# Tuning a nanobody against Chlamydia trachomatis IF-3

Target, translation initiation factor IF-3 from serovar D: MALNLRINRQIRAPRVRVIGSAGEQLGILSIKEALDLAKEANLDLVEVASNSEPPVCKIMDYGKYRYDVTKKEKDSKKAQHQVRIKEVKLKPNIDDNDFLTKAKQARAFIEKGNKVKVSCMFRGRELAYPEHGYKVIQRMCQGLEDIGFVESEPKLNGRSLICVIAPGTLKTKKK

Starting nanobody: EVQLVESGGGLVQPGRSLTLSCAASGFTISRYWTGWYRQAPGKQRELVAAIFFSSKYYADSVKGRFTISRDNAKNSIYLQMNSLRPEDTALYYCAADLAVSLRSYDYWGQGTQVTVSS

Co-folded model of the target and the binder:
């Protein structure tokens, strides 16, 4: 969804493809003709596809459009207000029993709708064997792939390898 | 079945370059930690370079000279080895770590020999 589209006199193209307020195709018009049509309808001329040649413009109420987009964004942020990020800490040399305990904790967090920050801190000479940390992080990510997806890829920040797993599947992330 | 097949080894003079290739089958290489190990005669196997998501790792002995890359369309990883030295002489292995059902499984290729000699 796009905010801050070019409208009315902000549109620089000399000719534009115009879609009427009811979705009717009005064809390719000069910018002057398009602006006049929007003015006669007491609406705005809005550039909805600037990368097209000629650009595509729609005659619509831009104030209402911005209100609807802003409201949808605010409602999405309000729904996320209760989403928290929980942390699960792993050691590069974590044994299987401790790993399973951490995985159970991470799963429970995801099931309750939380994001999980998975971190693996290297201590001392452990940085000389970074594969151990990457493999542990991989085990966690793959073990949760049925209920979560990697939102932030594993990155080494100082001595900590960190990623973030969010609830849902990759299909819910595509927009 | 999971397989890793290395190629591109050979005999080269010091200062020259080689590109190693590793073709993977039975799994999608971009989903897993993968990398290159090497083992010289009488020495322990060591990690040379690895790639996981967008993160890359290089051993200190090869930084600035070796570059790991991945081609997802060919399901392969590569090791570009520049400014080769006699101490780079080793059997080079492609490796992958697959995580399934909260377990980690290591897979190895058979290796490709790189010999750096006058």
């Amino acid at each position: 969804m796009a905010l801050n589209l070019r409208i009315n006199r902000q549109i620089r193209a000399p000719r534009v493809r115009v879609i009427g307020s009811a979705g009717e195709q009005l064809g390719i018009l000069s910018i002057k003709e398009a602006l006049d049509l929007a003015k006669e309808a007491n609406l705005d001329l809005v550039e909805v596809a600037s990368n097209s040649e000629p650009p595509v413009c729609k005659i619509m109420d831009y104030g209402k459009y911005r209100y609807d987009v802003t409201k949808k964004e605010k409602d999405s942020k309000k729904a996320q207000h209760q989403v928290r990020i929980k942390e699960v800490k792993l050691k590069p040399n974590i044994d299987d029993n401790d790993f399973l305990t951490k995985a159970k904790q991470a799963r429970a967090f995801i099931e309750k709708g939380n994001k999980v920050k998975v971190s693996c801190m290297f201590r001392g000479r452990e940085l000389a064997y970074p594969e151990h940390g990457y493999k542990v992080i991989q085990r966690m990510c793959q073990g949760l792939e049925d209920i979560g997806f990697v939102e932030s890829e594993p990155k080494l920040n100082g001595r900590s390898l960190i990623c973030v797993i969010a609830p849902g599947t990759l299909k819910t992330k595509k927009k | 079945e999971v397989q890793l097949v290395e190629s591109g080894g050979g005999l080269v003079q010091p200062g020259r370059s080689l590109t190693l290739s590793c073709a993977a089958s039975g799994f999608t290489i971009s989903r897993y930690w993968t990398g290159w190990y090497r083992q010289a005669p009488g020495k322990q196997r060591e990690l040379v370079a690895a790639i996981f998501f967008s993160s890359k790792y290089y051993a200190d002995s090869v930084k600035g000279r070796f570059t790991i890359s991945r081609d997802n369309a060919k399901n392969s990883i590569y090791l570009q080895m520049n400014s080769l030295r006699p101490e780079d002489t080793a059997l080079y292995y492609c490796a992958a770590d697959l995580a399934v059902s909260l377990r980690s499984y290591d897979y190895w290729g058979q290796g490709t020999q790189v010999t750096v000699s006058s």

The target site is mostly helical. Tyr134, Lys135, Gln138 and Arg139 form its centre, flanked by a hydrophobic patch (Phe99, Leu100, Ala103) and a loop bearing Glu153 and Pro154. The binder meets it mainly through its loops CDR1, CDR2 and CDR3. Numbering is sequential along each chain, following no antibody scheme. All structures and outcomes here are computed predictions, untested by experiment.

## 1. Positions 32 and 53

Q: Binder Tyr32 rests on target Gln138, and Phe53 on target Val150, Glu153 and Pro154. Is weaker binding predicted for tyrosine 32 to isoleucine with phenylalanine 53 to leucine?

A: Yes, weaker binding is predicted. Ile32 only grazes the target, Leu53 keeps just Glu153, and binder Arg31 loses its salt bridge to target Glu145. Together, these losses may explain the decline.

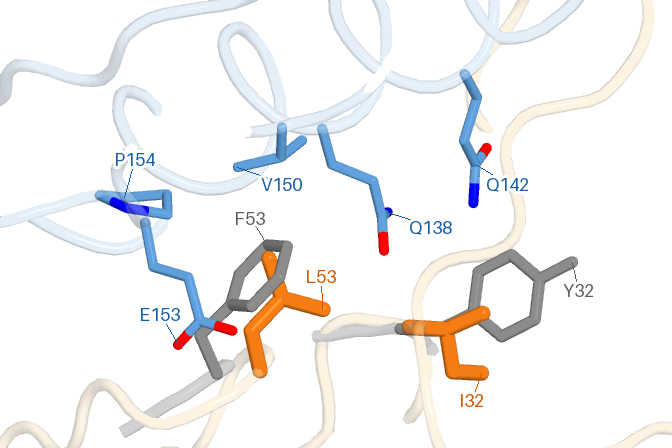
Tyrosine 32 to isoleucine and phenylalanine 53 to leucine near target Gln138 and Glu153, with old side chains gray, new ones orange and target residues blue. Throughout, dashed lines are the polar contacts of just the one model drawn; only those that persist from model to model count as bonds in the text.

## 2. Positions 32 and 104

Q: Would tyrosine 32 to serine and serine 104 to tyrosine, replacing residues against target Gln138 and Arg139 respectively, be worth keeping?

A: No, predicted binding falls sharply. No reliable bound arrangement emerges, so contacts cannot say why.

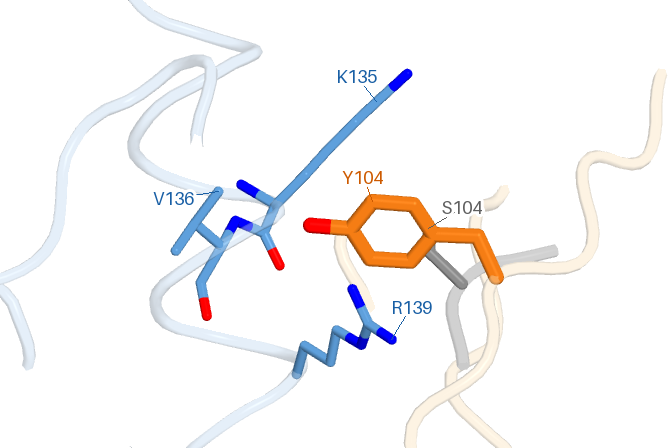
Serine 104 to tyrosine, with target Lys135, Val136 and Arg139.

## 3. Positions 32, 33 and 53

Q: Binder Trp33 lies against target Glu131, Tyr134 and Lys135. Is tryptophan 33 to phenylalanine, with tyrosine 32 to valine and phenylalanine 53 to leucine, likely to make the binder stickier?

A: No, predicted binding is about unchanged, and the starting design stays. Phe33 keeps the same partners, suggesting that a smaller ring suffices.

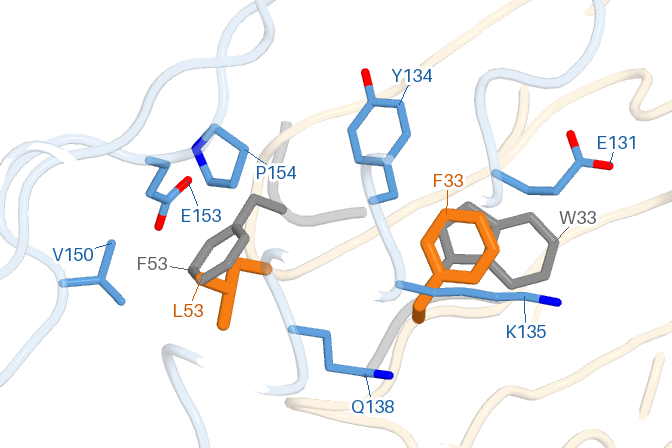
Tryptophan 33 to phenylalanine and phenylalanine 53 to leucine, with target Tyr134, Lys135 and Glu153.

## 4. Positions 32, 33, 99 and 102

Q: In CDR3, Ala99 touches target Gln138, Arg139 and Gln142, while Leu102 covers the hydrophobic patch. Is a mutant combining tyrosine 32 to serine, tryptophan 33 to glutamate, alanine 99 to histidine and leucine 102 to tyrosine expected to bind less well?

A: Yes, far weaker binding is predicted, with no dependable placement on the target. Glutamate near target Glu131 might be repelled, but no replacement can be singled out.

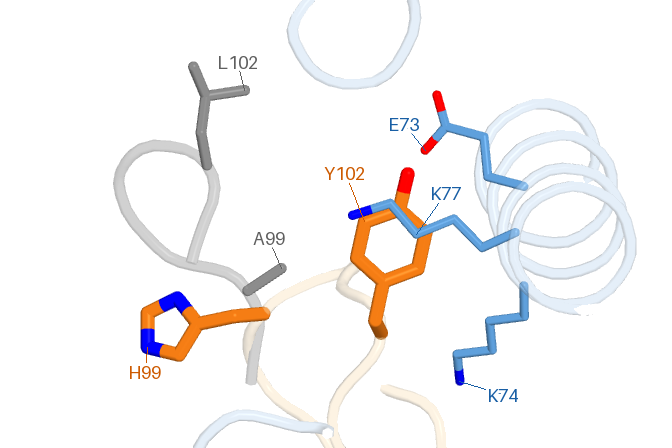
Leucine 102 to tyrosine and alanine 99 to histidine, with target Glu73, Lys74 and Lys77 and the old binder overlaid on the new pose.

## 5. Positions 52 and 102

Q: In CDR2, Phe52 contacts target Tyr134, Gln138 and Pro154. Would phenylalanine 52 to tyrosine be worth adopting alongside leucine 102 to tyrosine at the hydrophobic patch?

A: Yes, predicted binding improves, making this the best design so far. Both tyrosines preserve the earlier packing, and Tyr102 adds hydrogen bonds to target Arg107 and the Gly143 backbone. A ring tipped with a hydroxyl plausibly suits this greasy patch with its polar rim, though Tyr52 may also contribute.

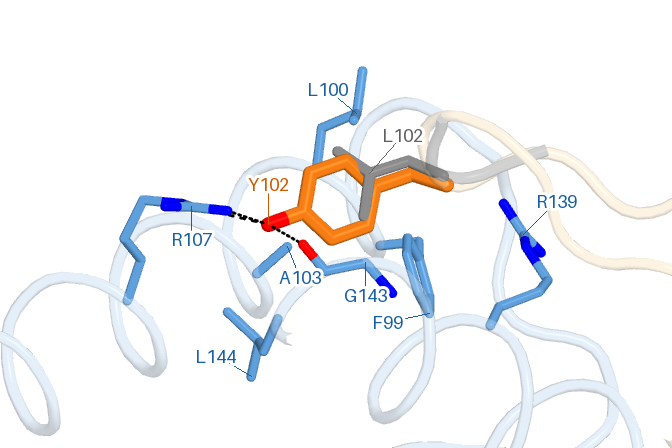
Leucine 102 to tyrosine, with target Phe99, Arg107 and Gly143.

## 6. Positions 32, 52, 101 and 102

Q: Binder Tyr32 now touches target Gln138 and Gln142, while Ser101 has no steady partner. Are tyrosine 32 to threonine, tyrosine 52 to phenylalanine, serine 101 to glycine and tyrosine 102 to leucine likely to add stickiness?

A: No, this mutant is predicted to be less sticky. Leu102 cannot make the tyrosine's side-chain hydrogen bonds and Thr32 scarcely reaches Gln138, both plausible costs.

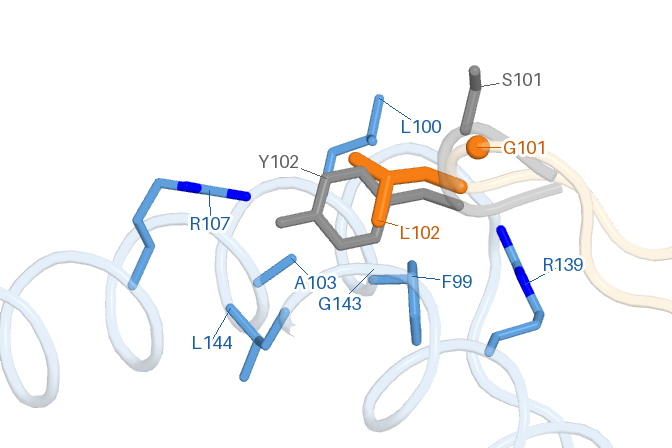
Tyrosine 102 to leucine and serine 101 to glycine, with target Phe99, Arg107 and Gly143.

## 7. Positions 32, 52, 53 and 100

Q: Binder Tyr52 and Phe53 both meet target Pro154, whereas Val100 makes no lasting contact. Would weaker binding be predicted for tyrosine 32 to valine, tyrosine 52 to phenylalanine, phenylalanine 53 to leucine and valine 100 to threonine?

A: Yes, much weaker binding is expected. The modelled complex is too uncertain to reveal a cause.

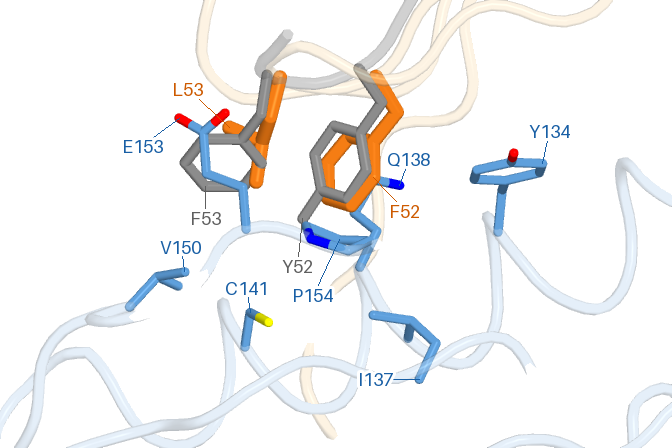
Tyrosine 52 to phenylalanine and phenylalanine 53 to leucine, with target Tyr134, Glu153 and Pro154.

## 8. Positions 52, 53, 102 and 104

Q: Binder Ser104 leans on target Arg139. Would serine 104 to threonine be worth keeping with tyrosine 52 to phenylalanine, phenylalanine 53 to leucine and tyrosine 102 to leucine?

A: No, predicted binding declines steeply. Thr104 still meets Arg139, but the bond to target Arg107 disappears and packing on target Tyr134 and Pro154 thins. These losses may add up.

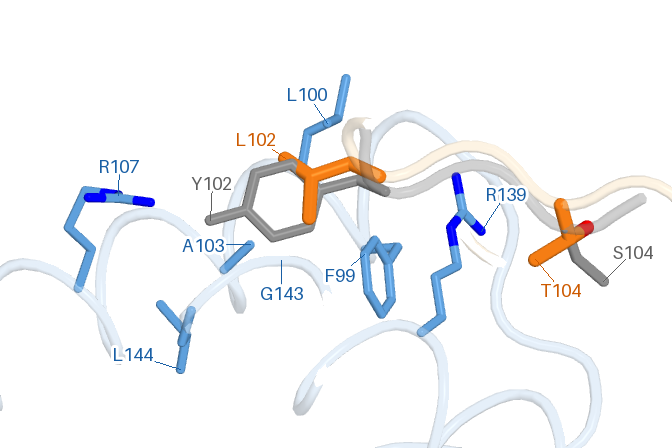
Tyrosine 102 to leucine and serine 104 to threonine, with target Phe99, Arg107 and Arg139.

## 9. Positions 53, 97 and 104

Q: Binder Asp97 touches target Lys135 and hydrogen-bonds to Gln138. Is aspartate 97 to tryptophan, with phenylalanine 53 to leucine and serine 104 to glycine, likely to make the binder stickier?

A: No, it is predicted to be less sticky. Trp97 reaches target Arg139 but lacks the side-chain bond to Gln138, and binder Trp33 and Ala99 each lose a contact. The bulky ring may crowd its neighbours.

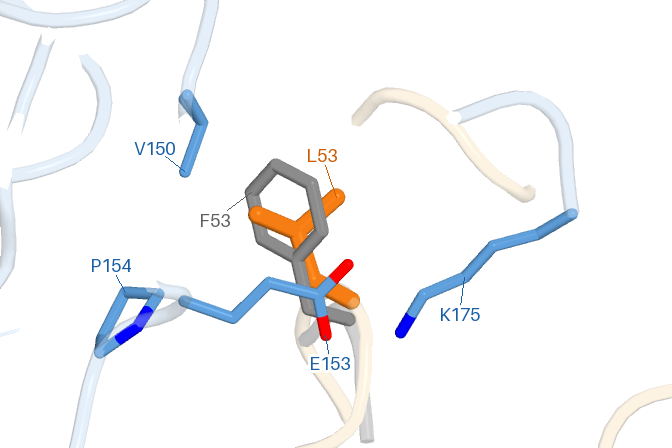
Phenylalanine 53 to leucine, with target Glu153, Pro154 and Lys175.

## 10. Positions 99 and 101

Q: Binder Ala99 sits against target Gln138, Arg139 and Gln142, while Ser101 remains unengaged. Is weaker binding predicted for alanine 99 to valine with serine 101 to glycine?

A: No, better binding is predicted, and both carry forward. Val99 keeps the same partners and may fill the space more fully. Gly101 brushes the target and may let the loop settle.

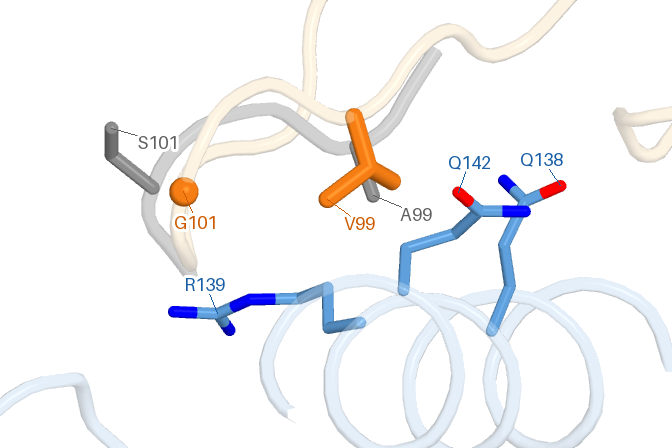
Alanine 99 to valine and serine 101 to glycine, with target Gln138, Arg139 and Gln142.

## 11. Positions 55 and 102

Q: Binder Ser55 hydrogen-bonds to the backbone of target Pro154, and Tyr102 to target Arg107. Would serine 55 to tyrosine and tyrosine 102 to histidine be worth adopting?

A: No, predicted binding drops greatly. Both bonds vanish, as does the salt bridge from binder Asp106 to target Lys135. His102 finds target Met140 and Leu144, apparently too little compensation.

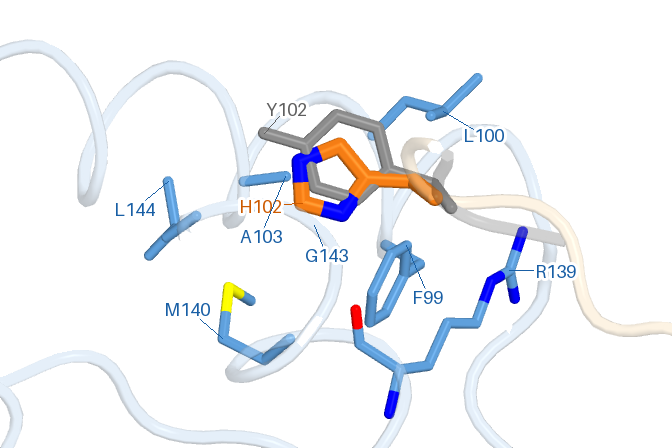
Tyrosine 102 to histidine, with target Phe99, Met140 and Leu144.

## 12. Positions 33, 53, 97 and 104

Q: Binder Trp33 and Asp97 both touch target Lys135. Are tryptophan 33 to phenylalanine, phenylalanine 53 to leucine, aspartate 97 to phenylalanine and serine 104 to glycine likely to increase stickiness?

A: Yes, this mutant is predicted to be stickier and becomes the best design so far. Phe97 lies against target Lys135 and Arg139, whose long hydrocarbon stems can support a ring, and Phe33 retains its position's contacts. Two phenylalanines may fit better than the two tryptophans of mutant 9, though those designs also differ elsewhere.

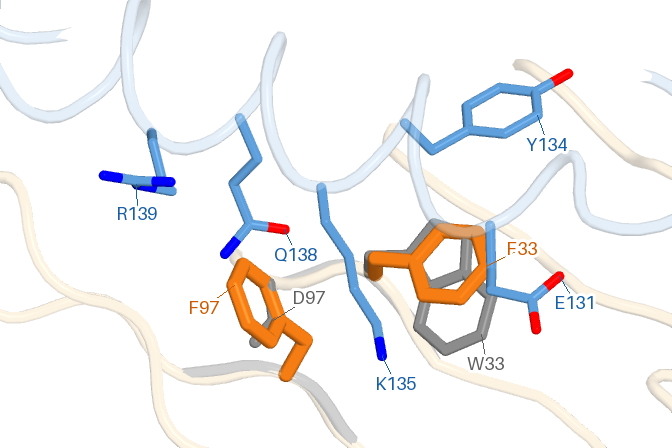
Tryptophan 33 and aspartate 97 to phenylalanine, with target Tyr134, Lys135 and Arg139 and the old binder overlaid on the new pose.

## 13. Positions 32, 57 and 100

Q: Binder Tyr32 meets target Gln138 and Gln142, and Tyr57 meets target Pro130. Are tyrosine 32 to valine, tyrosine 57 to methionine and valine 100 to threonine expected to weaken binding?

A: No, stronger binding is expected, and all three are kept. Val32 holds Gln138, Thr100 has no steady partner, and Met57 switches to target Tyr134. Flexible methionine may suit that ring, but the contacts offer no clear explanation.

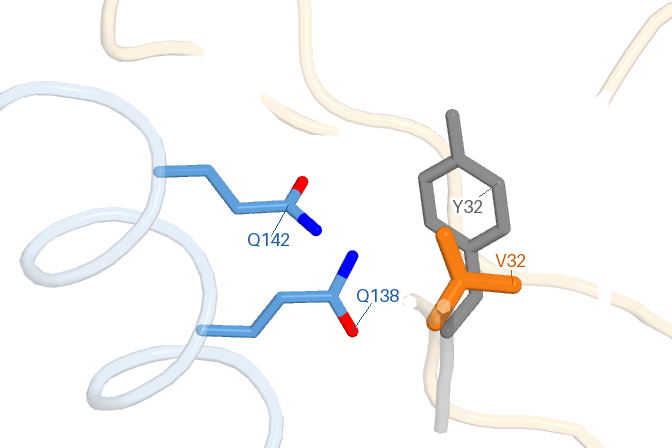
Tyrosine 32 to valine, with target Gln138 and Gln142.

## 14. Positions 97 and 103

Q: Binder Phe97 rests on target Lys135 and Arg139, and Arg103 pairs with target Asp96. Would phenylalanine 97 to glutamine and arginine 103 to lysine be worth keeping?

A: Not especially; predicted binding barely changes, so neither is kept. Lys103 preserves the salt bridge, and Gln97 hydrogen-bonds to target Gln138 and the Lys135 backbone, perhaps offsetting the lost ring.

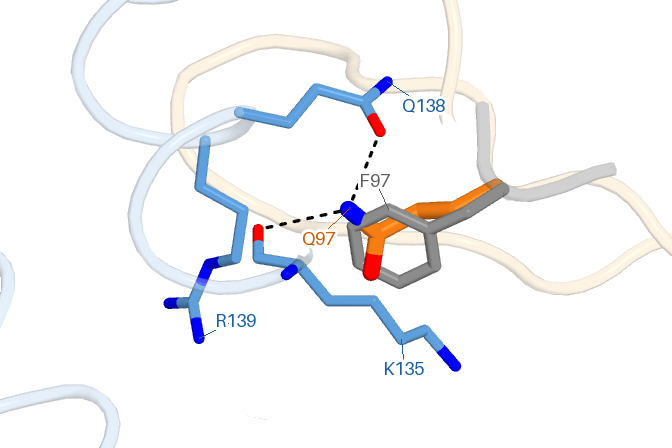
Phenylalanine 97 to glutamine, with target Lys135, Gln138 and Arg139.

## What the predictions favor

The best design overall is mutant 13, which also inherits the replacements of mutants 5, 10 and 12. It is predicted to bind far better than the start, with a confidently modelled interface.

Final sequence: EVQLVESGGGLVQPGRSLTLSCAASGFTISRVFTGWYRQAPGKQRELVAAIYLSSKMYADSVKGRFTISRDNAKNSIYLQMNSLRPEDTALYYCAAFLVTGYRGYDYWGQGTQVTVSS

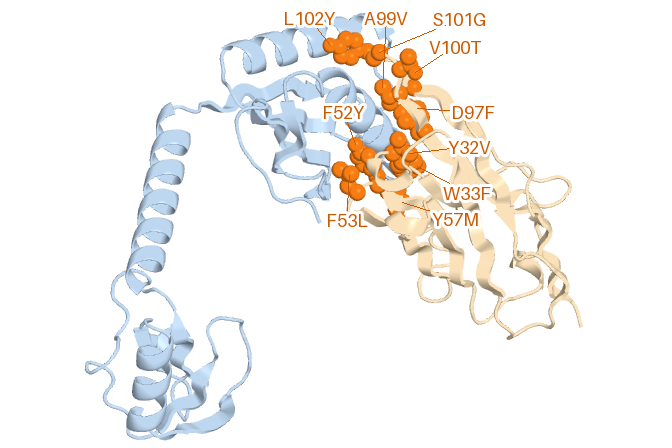
The final complex, with the target pale blue, the binder pale orange and side chains that differ from the start as orange spheres.

On the target's central helix, the predictions favor moderately sized packing groups from the binder: Phe33, Tyr52, Val99, and phenylalanine or glutamine at 97. At the hydrophobic patch they favor binder Tyr102, which also reaches target Arg107. Polar anchors surround this core: binder Ser54 and Ser55 bond to target Glu153 and Pro154, while binder Arg31, Arg103 and Asp106 pair with target Glu145, Asp96 and Lys135 respectively.

The predictions disfavor binder combinations that give up Tyr52 or Tyr102, put tyrosine at 55 or serine at 32, or pair tryptophans at 33 and 97. No replacement is tested alone, and Val32, Leu53 and Thr100 appear in both gains and losses, so each is best judged alongside the residues that accompany it.